# Covering a Strand-and-Loop Surface: An Antibody Fv Against a Carboxypeptidase-Like Regulatory Domain

## The surface to cover

The binder lies across strand edges and connecting loops of a carboxypeptidase-like regulatory domain-containing protein from Bacteroidota. This surface mixes greasy and aromatic patches with exposed backbone and charged side chains, so different positions call for different chemistry.

Target sequence: MKKLLYIFLFISFSAVSFSGNSDKEKKVIATTQKTLAGKITDVTGESIAGAKITINETGETFFADLEGNFKLTVKTDKVYSISINTIGFQPLEVKSNTLSLFSDLSLKELN

The binder is an antibody Fv, a paired VH and VL. H: and L: mark its chains, numbered sequentially along each; residues without a prefix belong to the target.

Starting design: VH: EVQLVESGGGLVQPGGSLRLSCAASGFTISARGIHWVRQAPGKGLEWVASILPSVEVTSYADSVKGRFTISADTSKNTAYLQMNSLRAEDTAVYYCARSRFNSLAYWGQGTLVTVSS VL: DIQMTQSPSSLSASVGDRVTITCRASQSINDRLAWYQQKPGKAPKLLIYSDDKLLSGVPSRFSGSRSGTDFTLTISSLQPEDFATYYCQQLLNVPVTFGQGTKVEIK

In silico complex, binder last:
Amino acid sequence: MKKLLYIFLFISFSAVSFSGNSDKEKKVIATTQKTLAGKITDVTGESIAGAKITINETGETFFADLEGNFKLTVKTDKVYSISINTIGFQPLEVKSNTLSLFSDLSLKELN
Amino acid sequence: EVQLVESGGGLVQPGGSLRLSCAASGFTISARGIHWVRQAPGKGLEWVASILPSVEVTSYADSVKGRFTISADTSKNTAYLQMNSLRAEDTAVYYCARSRFNSLAYWGQGTLVTVSS
Amino acid sequence: DIQMTQSPSSLSASVGDRVTITCRASQSINDRLAWYQQKPGKAPKLLIYSDDKLLSGVPSRFSGSRSGTDFTLTISSLQPEDFATYYCQQLLNVPVTFGQGTKVEIK
Repeated sequence: MKKLLYIFLFISFSAVSFSGNSDKEKKVIATTQKTLAGKITDVTGESIAGAKITINETGETFFADLEGNFKLTVKTDKVYSISINTIGFQPLEVKSNTLSLFSDLSLKELN
Repeated sequence: EVQLVESGGGLVQPGGSLRLSCAASGFTISARGIHWVRQAPGKGLEWVASILPSVEVTSYADSVKGRFTISADTSKNTAYLQMNSLRAEDTAVYYCARSRFNSLAYWGQGTLVTVSS
Repeated sequence: DIQMTQSPSSLSASVGDRVTITCRASQSINDRLAWYQQKPGKAPKLLIYSDDKLLSGVPSRFSGSRSGTDFTLTISSLQPEDFATYYCQQLLNVPVTFGQGTKVEIK
């Protein structure tokens, strides 16, 4: 029954206690999201406000705040490509699996 | 000049509570990640908790989840670690640190917490 | 969770010696590796970030390198002030994890 009970499968990948099914245990099928967060900076570590952050595969867009900090959610079903763009800087592309909750991302200025 | 000053350490009985403070100067705490790292006597470094205040992100080590709460008061430029249900294994020097360059670039002097009967 | 395995746990060396400390990550962490120095009774100090970049004010005798998941801290000519405990640390994922430390002592 893959269709109607996916909600039941949130989060608990290591739990042995939810064995209400006599069927073989399966990993949670529901798409799990994780939070990525950090700061957009120049190469000297100074904050860059308002950089645009795009999950390339979905087109979802987020923005760094006035202090250069960002928070976004991304699915864990695969590795996503994330683009960071702002005026005056070279675009940066990173993979979602290279980010976590305290990730600094440095942009290089345009020549 | 960036500075971090911890306070609030002391002797407490098992099951007790304590609140640590990390007073920041030379930067605004809302703008940077703040981390608590502890070191038991004669042992290595262990990460405890982190906060990125402006986007309201927190994270905790499994050993402290449900017992410790990290927070920040931007009006006082201070981060806090509320420690409840303290255990003997929580005995350590507690450092607060500020991240930069994906690393803990600035550290306070530490404050000692002793959990003992 | 990402384990950081640091070796050796201790070493003895003389002033002027070349010292090498190794840290291995249990999985890829890209360049998200830092090195810290800690003297007794003091907070750790950041030396190297992004596996090979010296923090401003750190002497050039310190260097970092990476080969896959193996990271190396090198002190090219050990000085008296370099006798300390050194830690590696990853900040790719939570939980943030440190190596167990390497104590560098006077021979």

In the starting model, the heavy chain covers most of the site. H:A31 and H:V55 make backbone H-bonds to K39, N69 and K71, H:L52 packs against G38, N69 and F102, and CDR-H3 reaches T44 and D104. The light chain covers T98, S100 and L101. Structures and outcomes alike are computed, not measured: each change in binding reflects how a structure prediction model scores that variant's interface.

Each variant is compared with the incumbent, the best design so far. Try to answer each question before reading on.

## L:N30T

What happens when N30 in CDR-L1 is replaced by threonine?

Prediction: the variant is predicted to bind more tightly, a plain gain, and becomes the incumbent. L:N30 sits at the edge of T98 with little contact; L:T30 packs against it. A likely reason is that threonine's methyl group suits T98 better than asparagine's fully polar end. The gain comes despite the loss of H:S30's backbone H-bond to N69.

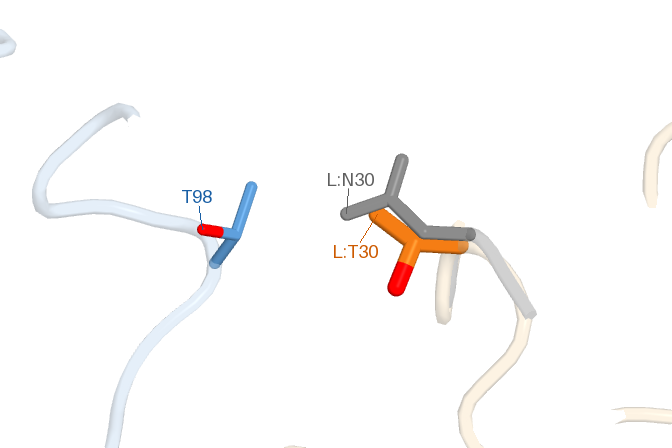
Close-up of L:N30T with target residue T98; the old side chain is gray, the new one orange and the target's residues blue. Only one of the repeated predictions is pictured each time, with dashes for its possible hydrogen bonds; the description keeps to bonds found in a majority of the models.

## L:V94Y

Could a large aromatic ring do the work of V94 in CDR-L3?

Prediction: this replacement is predicted to be very harmful, so the incumbent stays. L:V94 packs on both L101 and F102, while L:Y94 keeps only L101. L:L91 gains a backbone H-bond to S100, which evidently does not compensate. Tyrosine is probably too bulky for the space valine fills.

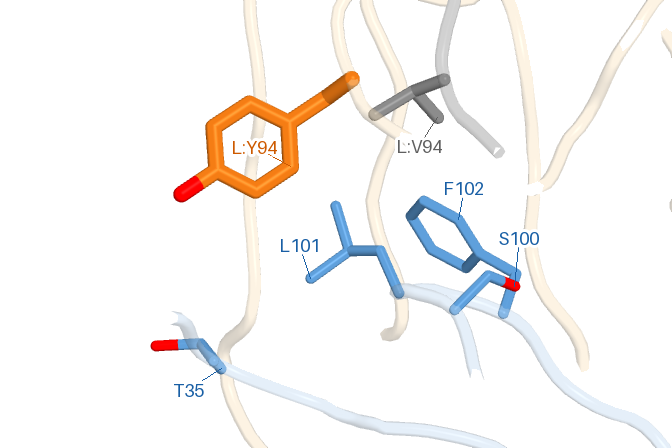
Close-up of L:V94Y with target residues T35, S100, L101 and F102.

## H:E56D

In CDR-H2, does shortening the acidic side chain at position 56 matter?

Prediction: it is predicted to be harmless, with binding about the same, and the incumbent is kept. Both H:E56 and H:D56 lie at the fringe of K71 with only marginal contact. The charge is unchanged, and so little rests on this side chain that its length seems unimportant.

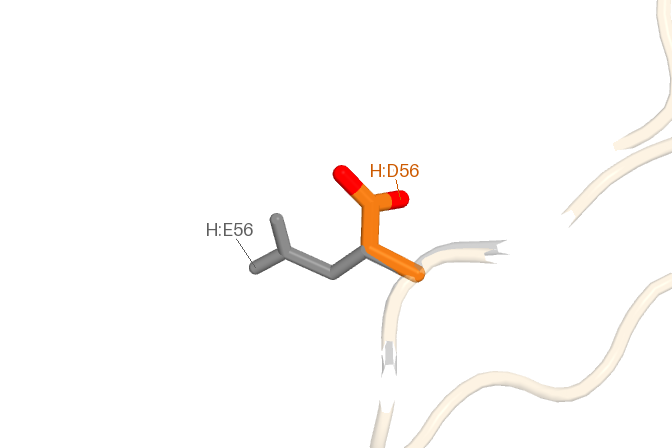
Close-up of H:E56D, with no target residue close enough to be drawn.

## H:S59T

What does one extra methyl group do at S59, in CDR-H2?

Prediction: the variant scores far below the incumbent, which remains in place. Serine and threonine alike make only slight contact with L101 and F102, so the local contacts don't explain the drop. The changes lie elsewhere: H:A31 loses E67 and its backbone H-bond to N69, and H:L52 trades G38 for A37. H:R32 gains a salt bridge with D104, and H:S54 now packs on N69. Perhaps the added bulk shifts how the heavy chain settles.

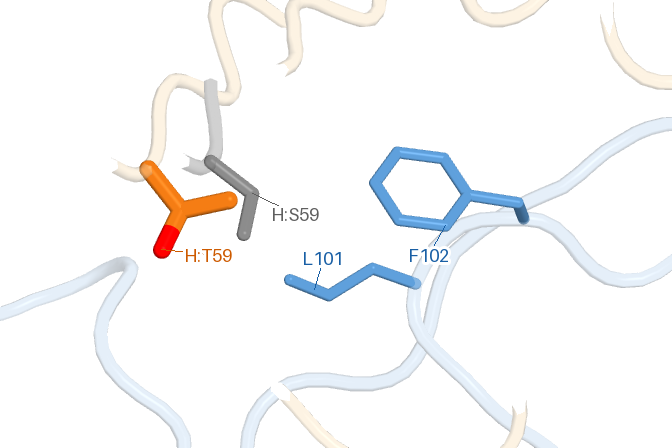
Close-up of H:S59T with target residues L101 and F102.

## H:S50R + H:V57I

Two CDR-H2 positions change together: S50 to arginine and V57 to isoleucine. Can the interface take both?

Prediction: the pair is predicted to impair binding severely, and the incumbent stands. In the incumbent, H:S50 packs on F102, and H:V57 on A37, K71 and L101. The model places neither new side chain reliably, so there are no new contacts to interpret. A long, charged arginine is a plausible misfit beside aromatic F102, but the two effects cannot be separated.

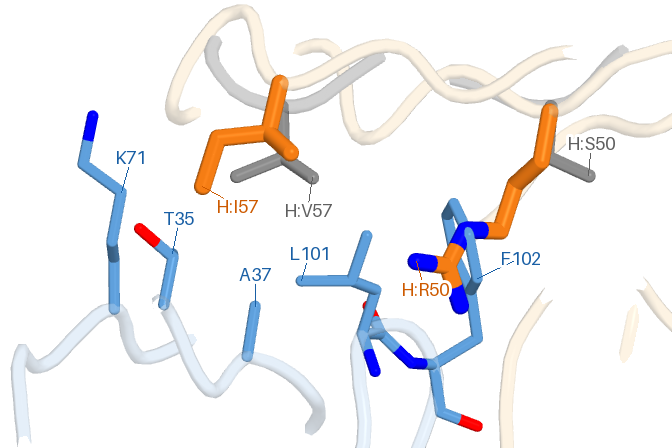
Close-up of H:V57I and H:S50R, laid onto the earlier design's pose, with target residues T35, A37, K71, L101 and F102.

## H:S50A

What if S50 in CDR-H2 gets smaller instead, losing only its hydroxyl?

Prediction: the variant is predicted to improve binding, a plain step up, and is carried forward as the new incumbent. H:A50 still packs on F102, where H:S59 now joins it, and H:F101 gains contact with G45. The probable reason is polarity: alanine's methyl group suits an aromatic neighbor better than a hydroxyl does.

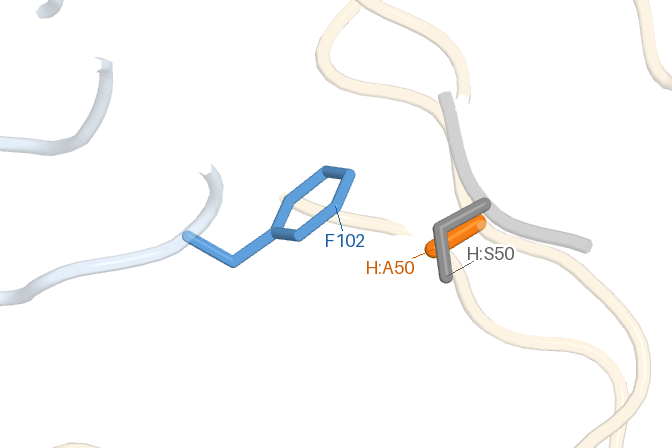
Close-up of H:S50A with target residue F102.

## H:S54H

Still in CDR-H2, can histidine stand in for S54?

Prediction: it is predicted to destabilize the complex strongly, and the incumbent is unchanged. H:S54 forms H-bonds to both D65 and N69. H:H54 keeps the one to D65 and packs there, but loses N69. H:A31 also loses E67 and its backbone H-bond to N69, while H:L52 swaps N69 for A37. L:L92 gains a backbone H-bond to S100. Histidine's size may be what disturbs this compact, polar spot.

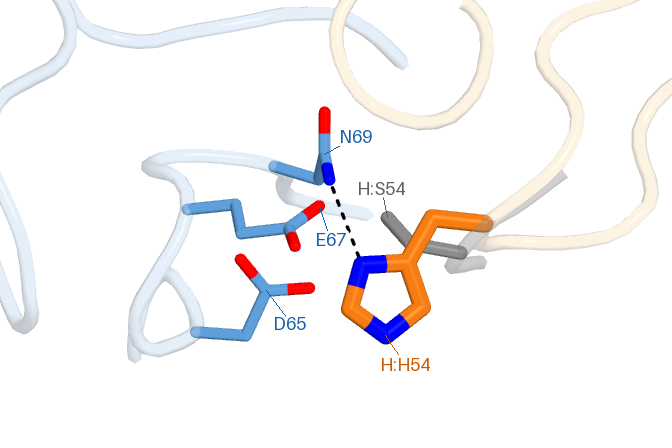
Close-up of H:S54H with target residues D65, E67 and N69.

## H:N102R

N102 lies in CDR-H3. Would arginine, with its positive charge, serve there?

Prediction: the variant is predicted to bind far more weakly and is not adopted. H:N102 packs on D104, makes a backbone H-bond to it, and uses its side chain for another to D104's backbone. Arginine's position is too uncertain in the model to say what replaces these. Opposite charge alone evidently doesn't rescue the fit; arginine's length is a likely obstacle.

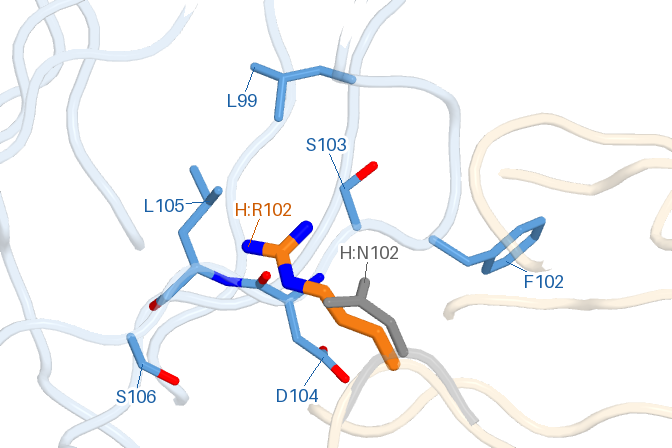
Close-up of H:N102R, laid onto the earlier design's pose, with target residues L99, F102, S103, D104, L105 and S106.

## H:L52F + H:N102H

Here CDR-H2 receives phenylalanine at position 52 while CDR-H3 receives histidine at position 102. How does the pair fare?

Prediction: together they score far below the incumbent, which stays. H:F52 keeps G38, N69 and F102 and adds A37. H:H102 still packs on D104 and H-bonds to its backbone, and also reaches S103, but its own backbone H-bond to D104 is gone. H:A31 loses its contacts with K39, E67 and N69. Gains by H:R32 with D104, L:T30 with N97 and L:R32 with T98 don't offset this. Both new side chains are bulkier, which may disturb the fit, but neither can be singled out.

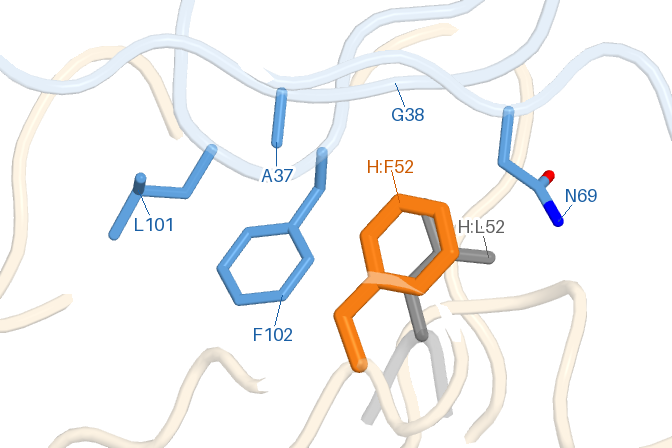
Close-up of H:L52F with target residues A37, G38, N69, L101 and F102.

## H:S30K

What does a positive charge bring to S30 in CDR-H1?

Prediction: it makes no clear difference; the replacement is predicted to be harmless, and the incumbent stays. H:S30 has only slight contact with E67 and N69. H:K30 packs on E67, as H:S54 now does too. Opposite charges should be compatible here, yet no salt bridge appears in the model, which may be why the added contact earns nothing.

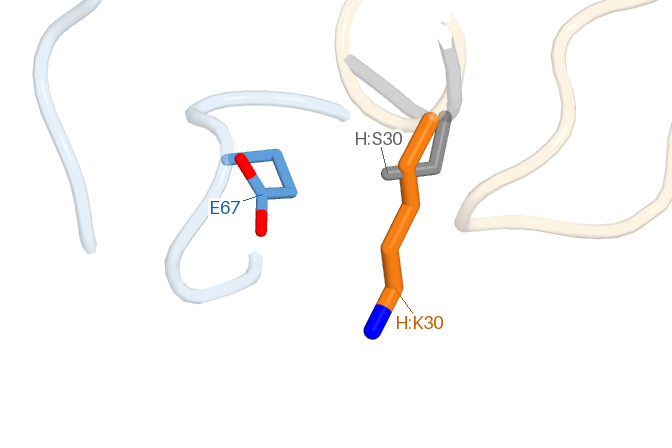
Close-up of H:S30K with target residue E67.

## H:A50V

With alanine now at position 50, does a slightly larger greasy side chain in CDR-H2 help?

Prediction: the variant is predicted to impair binding by a large margin, so alanine stays. H:V50 still packs on F102, and L:V96 joins it. But H:A31 loses E67 and its backbone H-bond to N69, and H:L52 loses G38. Valine is just as greasy, so its extra bulk is the likelier problem.

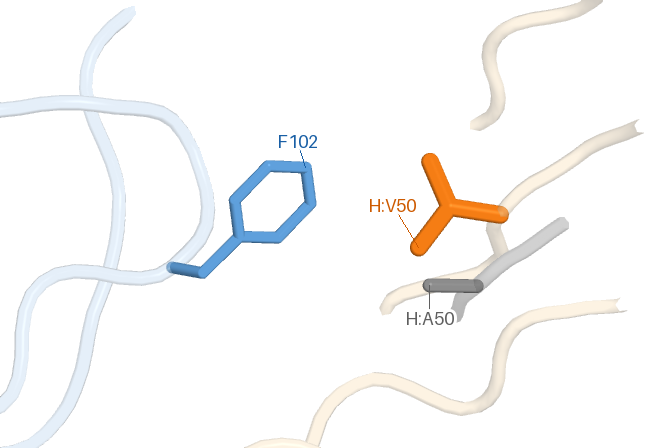
Close-up of H:A50V with target residue F102.

## H:I51V + L:L91M

One replacement trims I51 in CDR-H2; the other swaps L91 in CDR-L3 for methionine. Does the pair matter?

Prediction: the pair is predicted to be harmless, with binding about level, and the incumbent is retained. All four side chains, old and new, are greasy and touch F102 only marginally. H:S54 picks up contact with E67, with no visible benefit. Such similar side chains probably leave the interface much as it was.

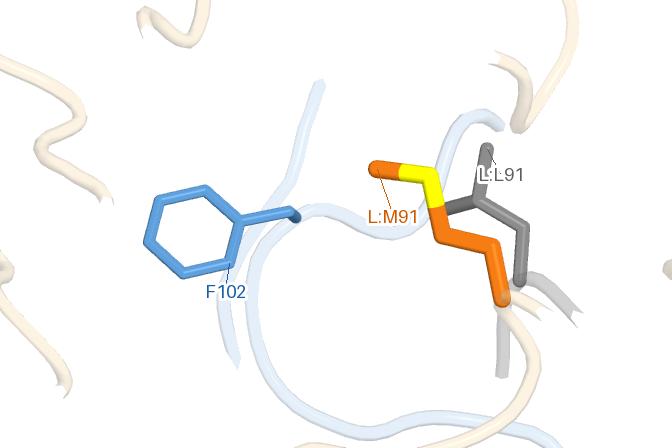
Close-up of L:L91M with target residue F102.

## H:A50L + L:V94L

Can leucine replace both A50 in CDR-H2 and V94 in CDR-L3?

Prediction: the double variant is predicted to destabilize the complex greatly, and the incumbent holds. H:A50 packs on F102; L:V94 packs on L101 and F102 and makes a backbone H-bond to S100. Neither leucine is placed with confidence, so the new contacts are unknown. Excess bulk is a reasonable suspicion, but the blame cannot be divided.

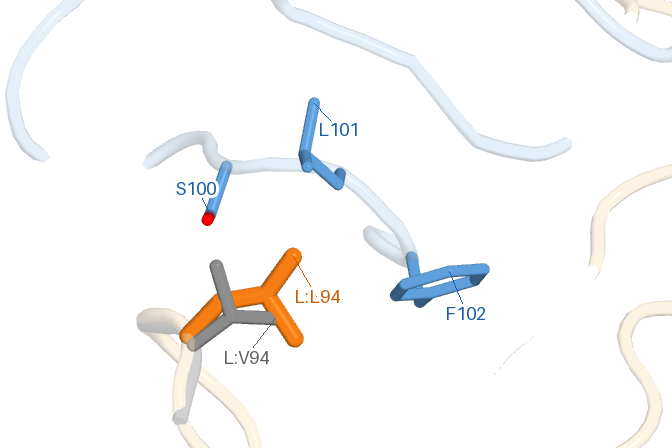
Close-up of L:V94L, laid onto the earlier design's pose, with target residues S100, L101 and F102.

## H:S54N

At S54 in CDR-H2, is asparagine, a modest polar side chain, a workable substitute?

Prediction: it scores below the incumbent, a plain loss, and is set aside. The H-bonds from H:S54 to D65 and N69 give way to one with E67, plus packing on N69. H:L52 gains A37, but H:A31 loses its backbone H-bond to N69. Polarity is preserved, so the larger size may be what upsets the arrangement.

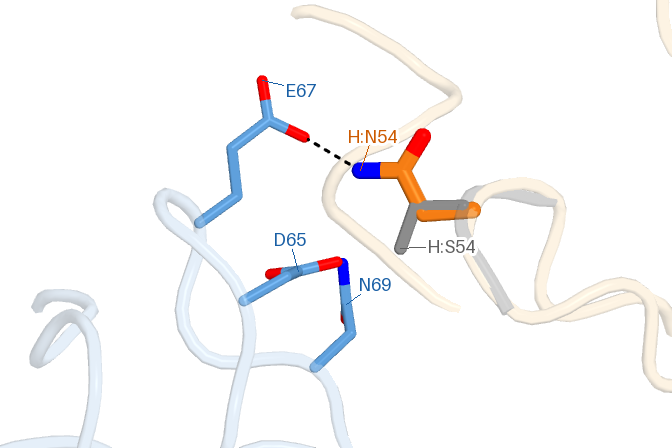
Close-up of H:S54N with target residues D65, E67 and N69.

## H:S59R

What if S59 in CDR-H2 becomes a long, charged arginine?

Prediction: the replacement is predicted to weaken binding greatly, leaving the incumbent in place. H:S59 packs on F102; H:R59 packs on L101 instead. H:V57 loses A37, and H:F101 loses T44 and G45. Arginine's charge and length probably suit this greasy neighborhood poorly.

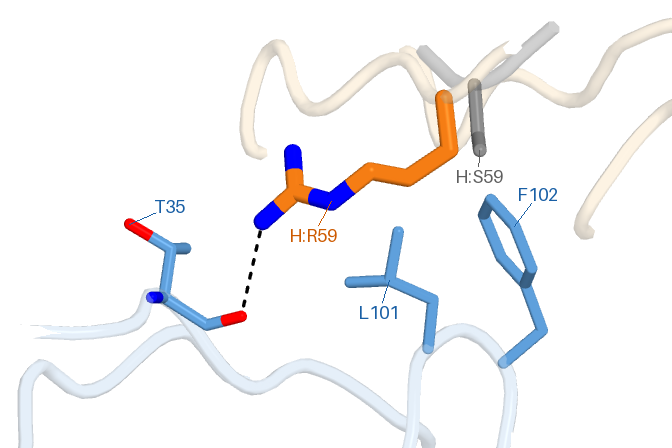
Close-up of H:S59R with target residues T35, L101 and F102.

## H:R32Y + H:S99Q

CDR-H1 exchanges R32 for tyrosine, and CDR-H3 exchanges S99 for glutamine. What does the pair do?

Prediction: the pair is predicted to stabilize the complex, a plain gain, and becomes the incumbent. H:R32 packs on K39 despite their like charges and H-bonds to the backbone of G45. H:Y32 keeps the packing but not that H-bond. H:S99 has no steady target contact, whereas H:Q99 packs on D104 and H-bonds to it and to F102's backbone. H:H35 loses F102. Relief of like charge and the new polar contacts may both help, but their shares are unknown.

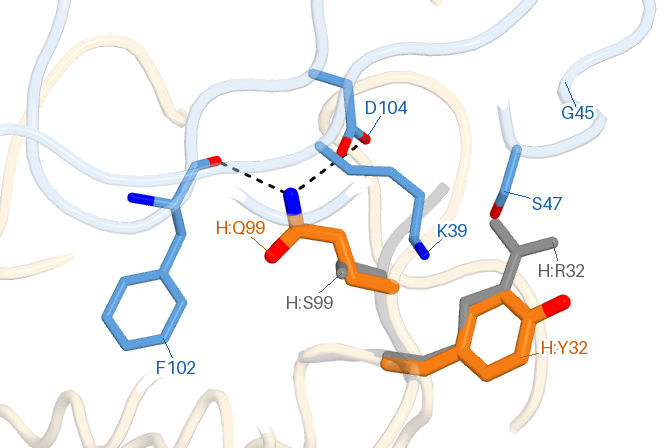
Close-up of H:R32Y and H:S99Q with target residues K39, G45, S47, F102 and D104.

## The design that results

The last incumbent is the overall best, carrying L:N30T, H:S50A, H:R32Y and H:S99Q. It is predicted to bind far more tightly than the starting design, and its modelled interface is confident.

Final design: VH: EVQLVESGGGLVQPGGSLRLSCAASGFTISAYGIHWVRQAPGKGLEWVAAILPSVEVTSYADSVKGRFTISADTSKNTAYLQMNSLRAEDTAVYYCARQRFNSLAYWGQGTLVTVSS VL: DIQMTQSPSSLSASVGDRVTITCRASQSITDRLAWYQQKPGKAPKLLIYSDDKLLSGVPSRFSGSRSGTDFTLTISSLQPEDFATYYCQQLLNVPVTFGQGTKVEIK

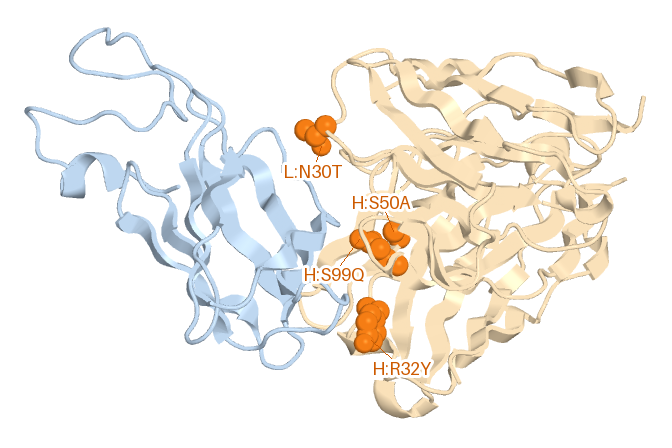
The whole final complex, with the target pale blue, the binder pale orange and the side chains that differ from the start as orange spheres.

## What this target wants from a binder

The predictions favor a small, nonpolar side chain facing F102 at H:50: alanine beats serine, and valine is much worse. Leucine and arginine also fail there, though only in pairs. H:59 favors serine; both threonine and arginine cost a great deal. At H:54, near D65 and N69, small and polar is best, since asparagine loses ground and histidine loses more.

Around D104, the predictions favor keeping H:N102, whose backbone and side chain both take part. Arginine is strongly disfavored, and histidine fares badly alongside H:L52F. H:Q99 adds polar contacts nearby, and H:Y32 avoids placing like charge against K39, but that pair was only tested together.

On the light chain, threonine at L:30 suits T98, and valine at L:94 suits L101 and F102. Tyrosine there is harmful, and leucine is doubtful because it was only tried with H:A50L. H:30 and H:56 tolerate the changes tried, so they offer freedom but little evident gain.

Above all, avoid forcing bulk into the tight positions of CDR-H2. Extra contact there does not ensure better predicted binding, and only experiment can show whether any of these designs binds.